# Side-chain changes in a nanobody against a Nostocales WGR domain protein

The target was a WGR domain-containing protein from Nostocales, and the sequence used may represent just one domain of it.

Target sequence: MEIYLVFVDAAQNSNKFWSAKVEQENLTVEWGRVGYKSQQKVHACGNYQKAVSKFNNLVAEKKMKGYRESQA

The binder was a 121-residue nanobody (VHH).

Starting design: QVQLQESGGGLVQAGGSLRLSCAASGRISSIAIMGWYRQAPGKERELVATISSSGSPKYADSVRGRFTIARDNAKNTVYLQMNSLNPEDTAVYYCNAMRRDYDDGGDDDYWGQGTQVTVSS

Predicted complex (target, then binder):
Amino acid sequence: MEIYLVFVDAAQNSNKFWSAKVEQENLTVEWGRVGYKSQQKVHACGNYQKAVSKFNNLVAEKKMKGYRESQA
Amino acid sequence: QVQLQESGGGLVQAGGSLRLSCAASGRISSIAIMGWYRQAPGKERELVATISSSGSPKYADSVRGRFTIARDNAKNTVYLQMNSLNPEDTAVYYCNAMRRDYDDGGDDDYWGQGTQVTVSS
Repeated sequence: MEIYLVFVDAAQNSNKFWSAKVEQENLTVEWGRVGYKSQQKVHACGNYQKAVSKFNNLVAEKKMKGYRESQA
Repeated sequence: QVQLQESGGGLVQAGGSLRLSCAASGRISSIAIMGWYRQAPGKERELVATISSSGSPKYADSVRGRFTIARDNAKNTVYLQMNSLNPEDTAVYYCNAMRRDYDDGGDDDYWGQGTQVTVSS
């Protein structure tokens, strides 16, 4: 279960990404400016259902903040 | 730097209404999106509404149809009109502003100090 989101603001030359992947009970989040070195955080969510729930909540939050899905 | 100042919280009966305000000052041009989060006791903070610099709003499912976000660009102020309130809306409400510019954290936003909303049955 994974997703890749982008935020683009041409007026400010902003091009940043946010991605997430669920593997077992872990949610891995990666972010940064497109084309530059990224940063990463792993959330140990306790079980698969909690990891999926956090994934869905964070994705909804990013979409409300203007991030959109990208096929890469 | 951007400073965010919330106001308008308080105690209200179920079915009632409140209007929250968030005044922004400082480097306003660095703000991409403004919005409201809330955090109820024992729960994670959740995003409830956002508004773009062009005035385009978005809402969480839990508040859509009841809450309205608006902005007054002349005052650099964002409002959250909360109607048909129920006890589950009780929380501290935080103003939030997302930065346009990239930083190392990716999620470094500006935050207000929060305003309490309490809805009694």

The site on the target combined a helical part, including Lys54, Glu61, Met64 and Lys65, with strands carrying Phe7, Asp9, Ser14, Lys16, Trp31, Gly32, Arg33, Gln39 and Tyr67, and a loop bearing Gln12. In the starting design, the nanobody's framework and CDR2 met the helical part, CDR1 touched the target's Phe7, and CDR3 ran from its Lys65 across the strands.

All structures and effects described here came from computation, not from experiment. Residues are numbered sequentially along each chain, without an antibody numbering scheme.

## Serine in place of Thr50

With serine in place of Thr50 in CDR2, the mutant scored below the starting design. Threonine had rested against the target's Met64 and hydrogen-bonded to its backbone, whereas the mutant could not be placed with confidence. Serine keeps the hydroxyl but lacks the methyl group, which may have supplied packing and held the hydroxyl in position.

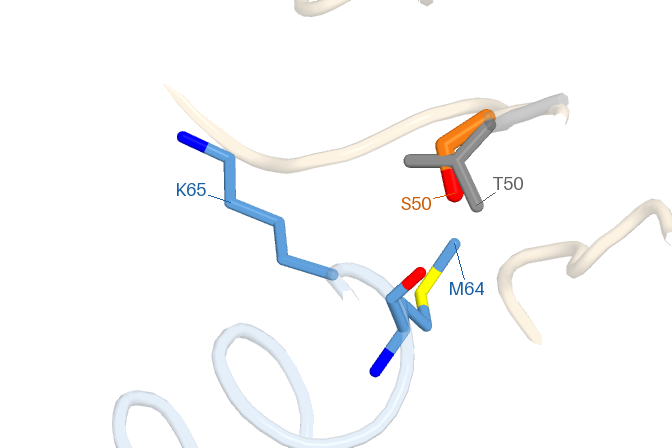
Serine in place of Thr50, overlaid on the earlier pose near Met64 and Lys65, with the old side chain gray, the new one orange and target residues blue. Only one of the repeated predictions is pictured each time, with dashes for its possible hydrogen bonds; the description keeps to bonds found in a majority of the models.

## Proline in place of Arg100

Proline in place of Arg100 in CDR3 was predicted to diminish binding. Arginine had formed a salt bridge with the target's Asp9, packed against Gln12 and made a backbone hydrogen bond to Ser14. Proline only grazed Ser14 and Lys16, and the binder's Asn96 lost its hydrogen bond to the target's Lys65. Proline's short ring and missing backbone NH probably suited this position poorly.

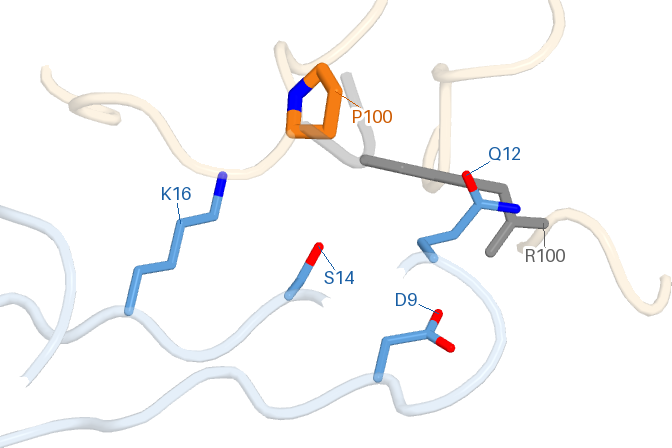
Proline in place of Arg100, with target residues Asp9, Gln12, Ser14 and Lys16.

## Aspartate in place of Tyr102

Predicted affinity fell with aspartate in place of Tyr102 in CDR3. The tyrosine had lain against the target's Gly32 and Arg33, while aspartate made only a backbone hydrogen bond to its Lys16. Despite the positive charges nearby, a small acid apparently could not make up for the lost packing.

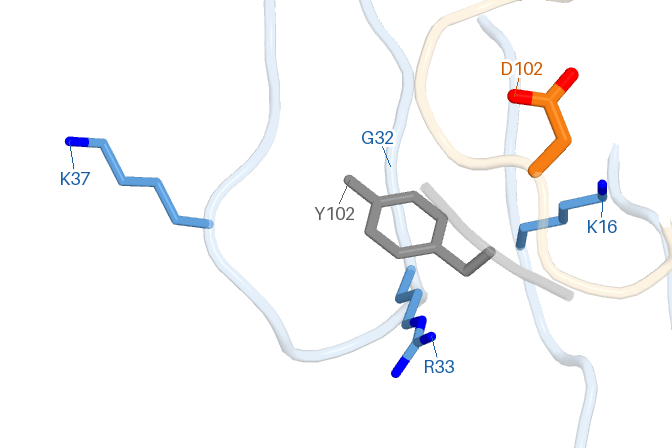
Aspartate in place of Tyr102, with target residues Lys16, Gly32, Arg33 and Lys37.

## Glutamate in place of Gly105

Glutamate in place of Gly105 in CDR3 was computed to be favorable. Glycine had brushed the target's Trp31, and glutamate made similarly faint contact with Gln39, so direct contacts hardly explained the gain. The binder's Tyr102 did gain packing against the target's Trp31, suggesting that the loop had settled differently. This mutant became the best design so far, and Glu105 was carried forward.

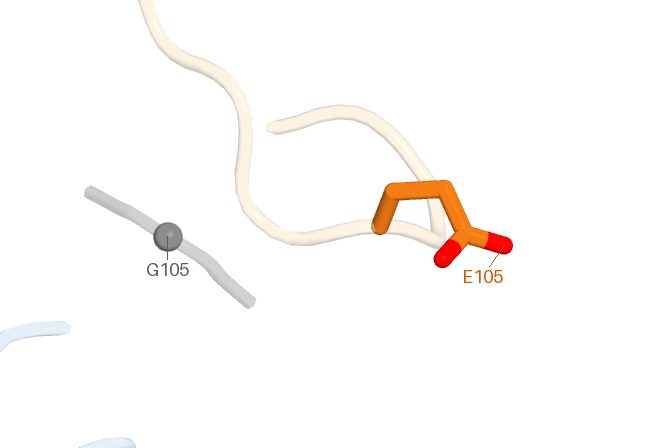
Glutamate in place of Gly105, with the old binder overlaid on the new pose and no target residue close enough to draw.

## Glycine in place of Ala32

The mutant with glycine in place of Ala32 in CDR1 scored far below the best design so far. Alanine's methyl group had sat against the target's Phe7, and without it no reliable pose emerged. Losing this small hydrophobic contact, loosening the CDR1 backbone, or both could have been responsible.

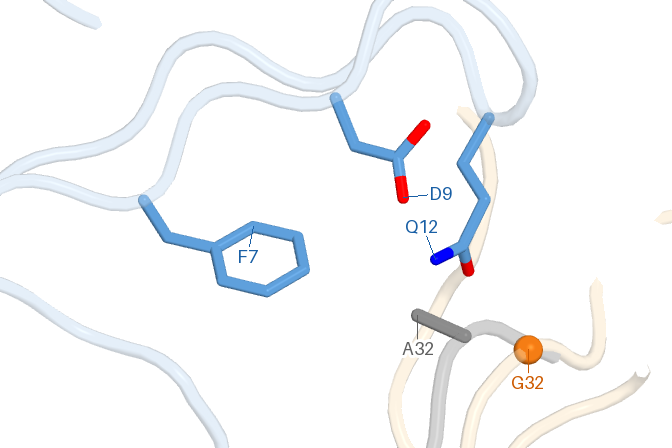
Glycine in place of the binder's Ala32, with target residues Phe7, Asp9 and Gln12.

## Threonine in place of Asp109

Threonine in place of Asp109 in CDR3 was computed to be strongly unfavorable. Aspartate had formed a salt bridge with the target's Lys65, and the mutant's placement on the target was uncertain. A neutral hydroxyl was probably a poor substitute for a carboxylate beside that lysine.

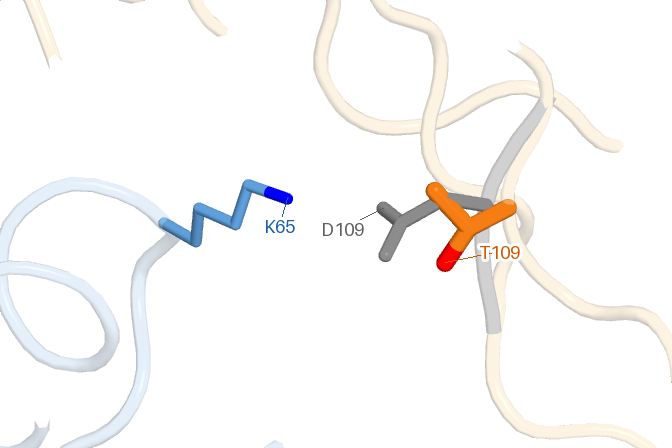
Threonine in place of Asp109, overlaid on the earlier pose beside the target's Lys65.

## Alanine in place of Tyr102

With alanine in place of Tyr102, the nanobody was predicted to bind more weakly. In the best design so far, tyrosine packed against the target's Lys16, Trp31 and Gly32, hydrogen-bonded to the backbone of Phe17, and used its own backbone to bond with Arg33. Alanine kept only a glancing contact with Lys16, so it seemed too small to cover this patch.

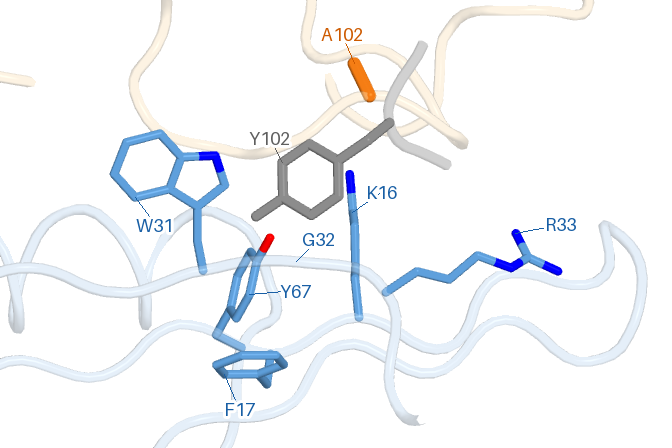
Alanine in place of Tyr102, with target residues Lys16, Phe17, Trp31, Gly32, Arg33 and Tyr67.

## Aspartate in place of Arg100

Predicted affinity fell sharply with aspartate in place of Arg100. Arginine had packed against the target's Asp9 and Gln12, paired its charge with Asp9 and made a backbone hydrogen bond to Ser14. The mutant yielded no trustworthy pose. The change shortened the side chain and would have brought a negative charge near Asp9, so lost packing and repulsion were both plausible causes.

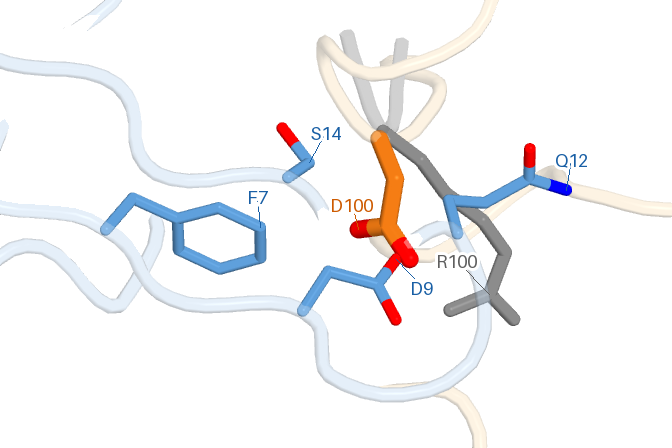
Aspartate in place of Arg100, overlaid on the earlier pose with target residues Phe7, Asp9, Gln12 and Ser14.

## Glutamine in place of Tyr102

Glutamine in place of Tyr102 was predicted to diminish binding greatly. Tyrosine's contacts across the target's strands gave way to just a backbone hydrogen bond with Lys16. The binder's Glu105 gained packing on the target's Trp31, but Asn96 lost its bond to the target's Lys65. Length alone seemed insufficient here when the side chain was polar and flexible.

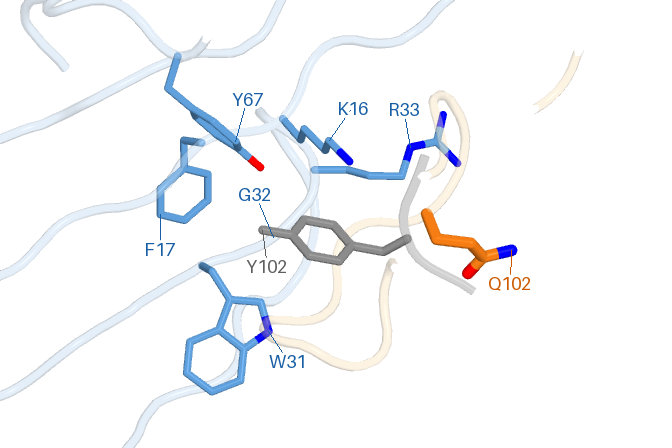
Glutamine in place of Tyr102, with target residues Lys16, Phe17, Trp31, Gly32, Arg33 and Tyr67.

## Isoleucine in place of Tyr102

With isoleucine in place of Tyr102, the nanobody was predicted to bind more tightly. Isoleucine gave up tyrosine's hydrogen bonds and its packing on the target's Trp31, but lay against Lys16, Gly32 and Arg33. The binder's Gly106 gained a backbone hydrogen bond to the target's Trp31, while its Asp108 now packed against the target's Lys16 and hydrogen-bonded to Tyr67.

Taken with aspartate, alanine and glutamine, this suggested a need for nonpolar bulk, with a compact branched shape leaving the rest of the loop room to approach. Ile102 joined Glu105 in the best design so far.

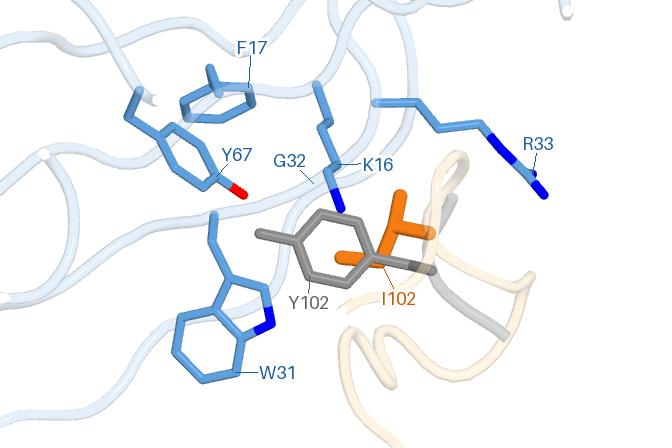
Isoleucine in place of Tyr102, with target residues Lys16, Phe17, Trp31, Gly32, Arg33 and Tyr67.

## Glutamate in place of Asp101

Glutamate in place of Asp101 in CDR3 left predicted affinity about the same. Aspartate had packed against the target's Ser14 and formed a salt bridge with Arg33, whereas glutamate merely skimmed Gln12 and Ser14. That salt bridge evidently contributed little in the models. Asp101 was retained.

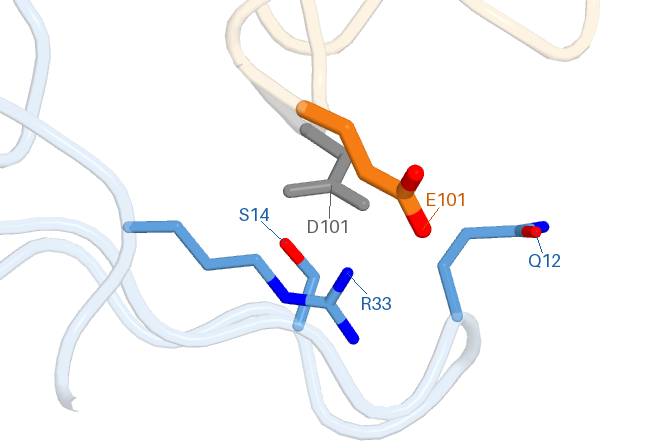
Glutamate in place of Asp101, with target residues Gln12, Ser14 and Arg33.

## Tyrosine in place of Arg100

Tyrosine in place of Arg100 was predicted to boost binding. Arginine had offered a salt bridge to the target's Asp9 and packing against Asp9 and Gln12. Tyrosine spread across Phe7, Asp9, Gln12 and Ser14, and restored the backbone hydrogen bond to Ser14 seen in earlier designs. The binder's Asp104 also regained a backbone bond to the target's Gln39.

Elsewhere, the binder's Asp101 lost its contacts with the target's Ser14 and Arg33, and Asp108 stopped packing on the target's Lys16. The ring's broad coverage apparently outweighed these losses and the missing charge pair with Asp9. Tyr100 was carried forward with Ile102 and Glu105.

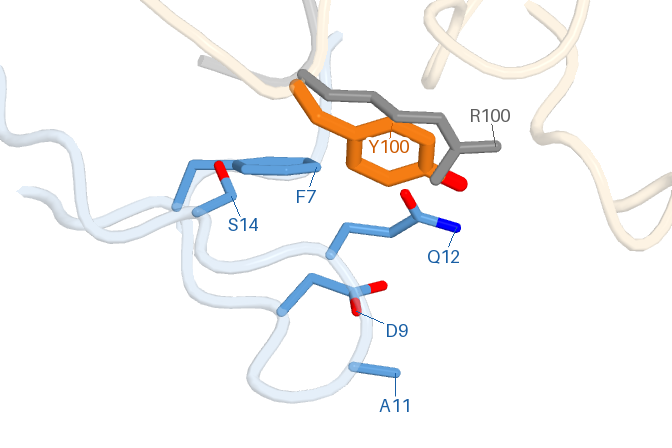
Tyrosine in place of Arg100, with target residues Phe7, Asp9, Ala11, Gln12 and Ser14.

## Glutamine in place of Tyr100

The mutant with glutamine in place of Tyr100 scored below the best design so far. Glutamine kept the packing on the target's Gln12 and the backbone bond to Ser14, and added a side-chain bond to Ser14, but no longer covered Phe7 or Asp9. The binder's Asp108 gained a hydrogen bond to the target's Tyr67, while Ile33 lost its packing on the target's Lys65. Extra hydrogen bonds seemed to be worth less than the aromatic surface.

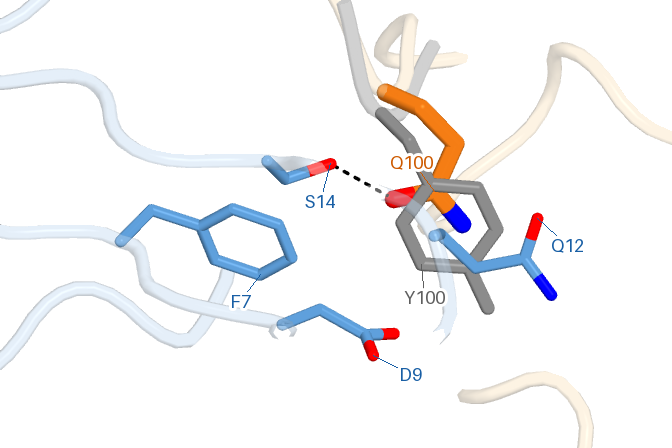
Glutamine in place of Tyr100, with target residues Phe7, Asp9, Gln12 and Ser14.

## Asparagine in place of Asp108

Asparagine in place of Asp108 in CDR3 made predicted affinity fall steeply. Aspartate had formed a salt bridge with the target's Lys16, but asparagine held no stable contact. The binder's Ile102 also came away from the target's Lys16 and Gly32, and the framework's Glu44 lost its salt bridge to the target's Lys54. Since the two side chains are nearly the same size, the charge probably anchored this part of the loop.

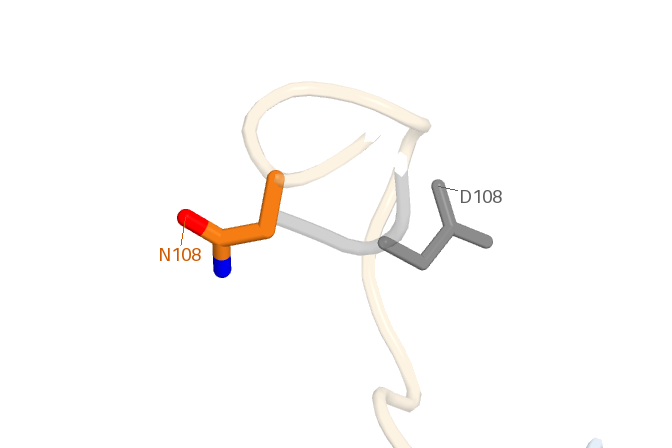
Asparagine in place of Asp108, with the old binder overlaid on the new pose and no target residue close enough to draw.

## Glycine in place of Asn96

Glycine in place of Asn96, at the base of CDR3, was computed to be highly unfavorable. Asparagine had hydrogen-bonded to the target's Lys65, and the mutant had no dependable pose. Removing the side chain took away a partner for that lysine and may also have made the base of the loop too mobile.

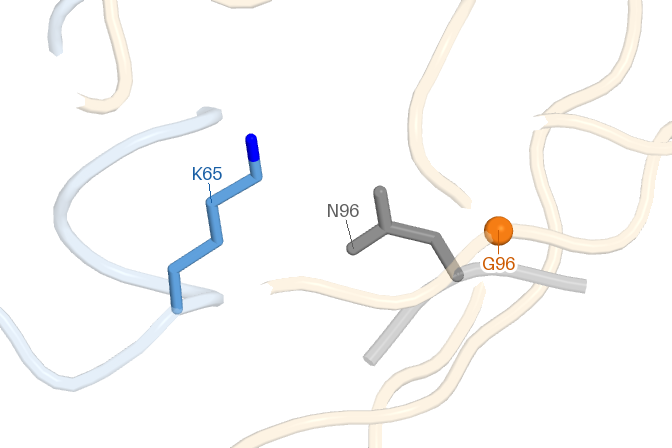
Glycine in place of Asn96, beside the target's Lys65.

## Leucine in place of Ile33

With leucine in place of Ile33 in CDR1, the mutant scored about level with the best design so far. Both residues packed against the target's Lys65, suggesting that either branched hydrocarbon could serve. Ile33 stayed in the design.

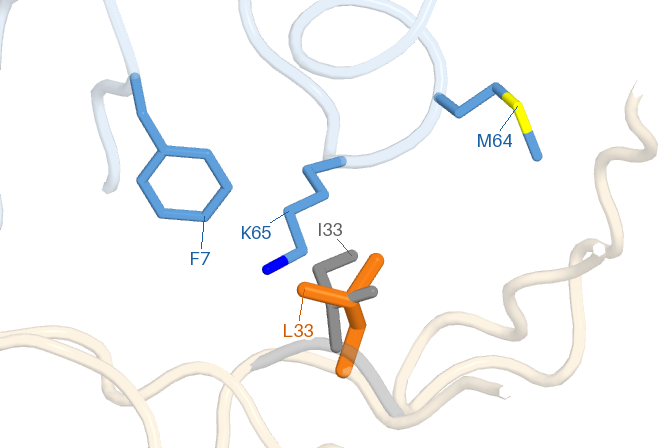
Leucine in place of the binder's Ile33, with target residues Phe7, Met64 and Lys65.

## Glutamate in place of Thr50

The nanobody with glutamate in place of Thr50 was predicted to bind much more weakly. Threonine's packing and hydrogen bond at the target's Met64 gave way to a complex that could not be modelled with confidence. A longer, charged side chain may have crowded this spot or been repelled by the target's Glu61. Together with the serine mutant, this pointed to a close fit for threonine.

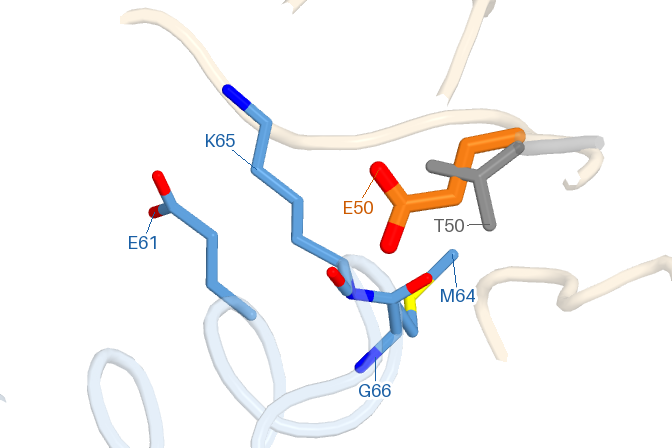
Glutamate in place of Thr50, overlaid on the earlier pose with target residues Glu61, Met64, Lys65 and Gly66.

## Tyrosine in place of Asn96

Tyrosine in place of Asn96 scored far below the best design so far. Like asparagine, it hydrogen-bonded to the target's Lys65, and it added packing there, while the binder's Glu105 gained packing on the target's Trp31. However, the binder's Tyr37 stopped packing on Lys65, its Glu44 lost the salt bridge to the target's Lys54, and its Ile102 left the target's Lys16. The ring probably displaced its neighbors, so with glycine also unfavorable, this position appeared to need a modest polar side chain.

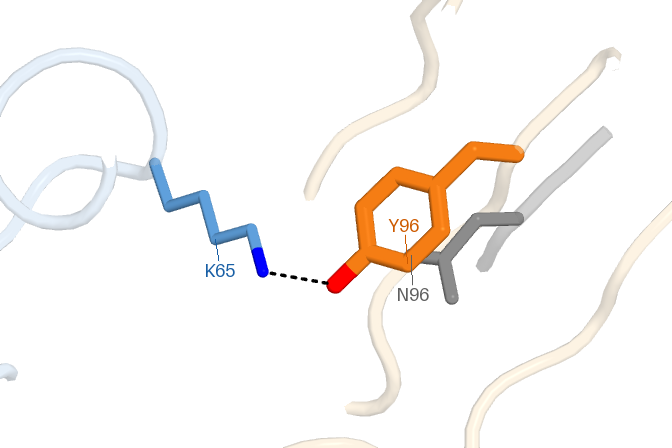
Tyrosine in place of Asn96, beside the target's Lys65.

## Leucine in place of Glu105

Leucine in place of Glu105 was computed to be roughly neutral. Both side chains made only slight contact with the target's Gln39. The earlier gain at this position therefore probably owed more to replacing a flexible glycine than to adding a charge. Glu105 was kept.

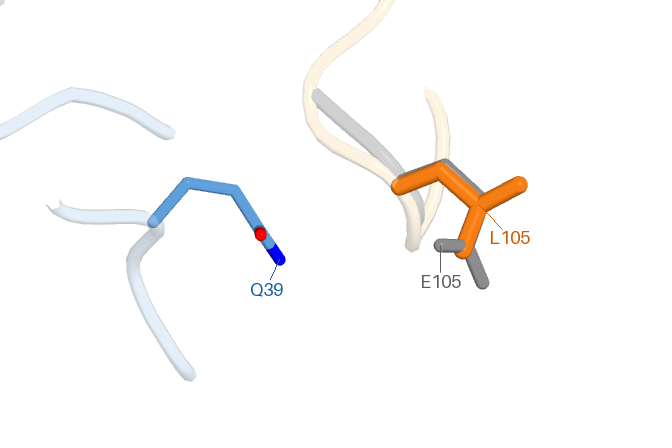
Leucine in place of Glu105, near the target's Gln39.

## The resulting design

The best design overall carried tyrosine in place of Arg100, isoleucine in place of Tyr102 and glutamate in place of Gly105, all in CDR3. It scored far above the starting design, and its interface was modelled with confidence.

Final sequence: QVQLQESGGGLVQAGGSLRLSCAASGRISSIAIMGWYRQAPGKERELVATISSSGSPKYADSVRGRFTIARDNAKNTVYLQMNSLNPEDTAVYYCNAMRYDIDDEGDDDYWGQGTQVTVSS

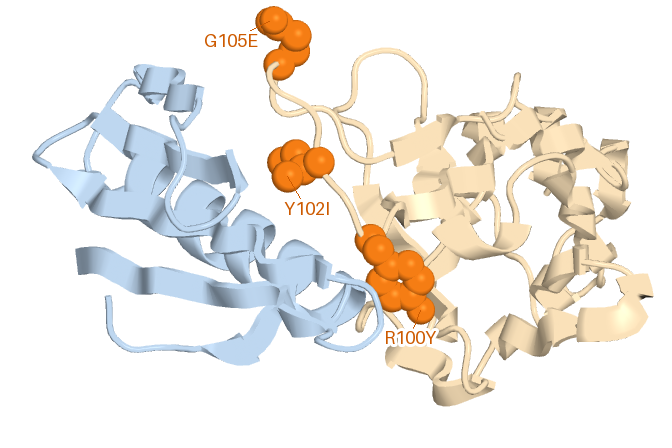
The whole final complex, with the target pale blue, the binder pale orange and the side chains that differ from the start shown as orange spheres.

## What the target wanted from a binder

The predictions favored acidic partners for the target's Lys16 and Lys65, supplied by the binder's Asp108 and Asp109. Around the target's Lys65 and Met64, they favored the small amide of Asn96 and the hydroxyl and methyl of Thr50, with isoleucine or leucine at binder position 33. The binder's Tyr37, Glu44, Leu47, Lys58 and Met98 also contacted the helical part, though they were never varied.

On the strands, the predictions favored packing: a methyl group at binder position 32 against the target's Phe7, an aromatic ring at position 100 spanning its Phe7, Asp9, Gln12 and Ser14, and a branched hydrophobic residue at position 102 against its Lys16, Gly32 and Arg33. Backbone hydrogen bonds from CDR3 to the target's Ser14, Lys16, Trp31 and Gln39 completed this surface. Binder position 101 accepted either acid, and position 105 accepted glutamate or leucine.

The predictions argued against glycine at binder positions 32, 96 and 105, serine or glutamate at 50, a bulky ring at 96, proline, aspartate or glutamine at 100, and small or polar aliphatic side chains at 102. They also strongly disfavored removing the negative charge from either Asp108 or Asp109.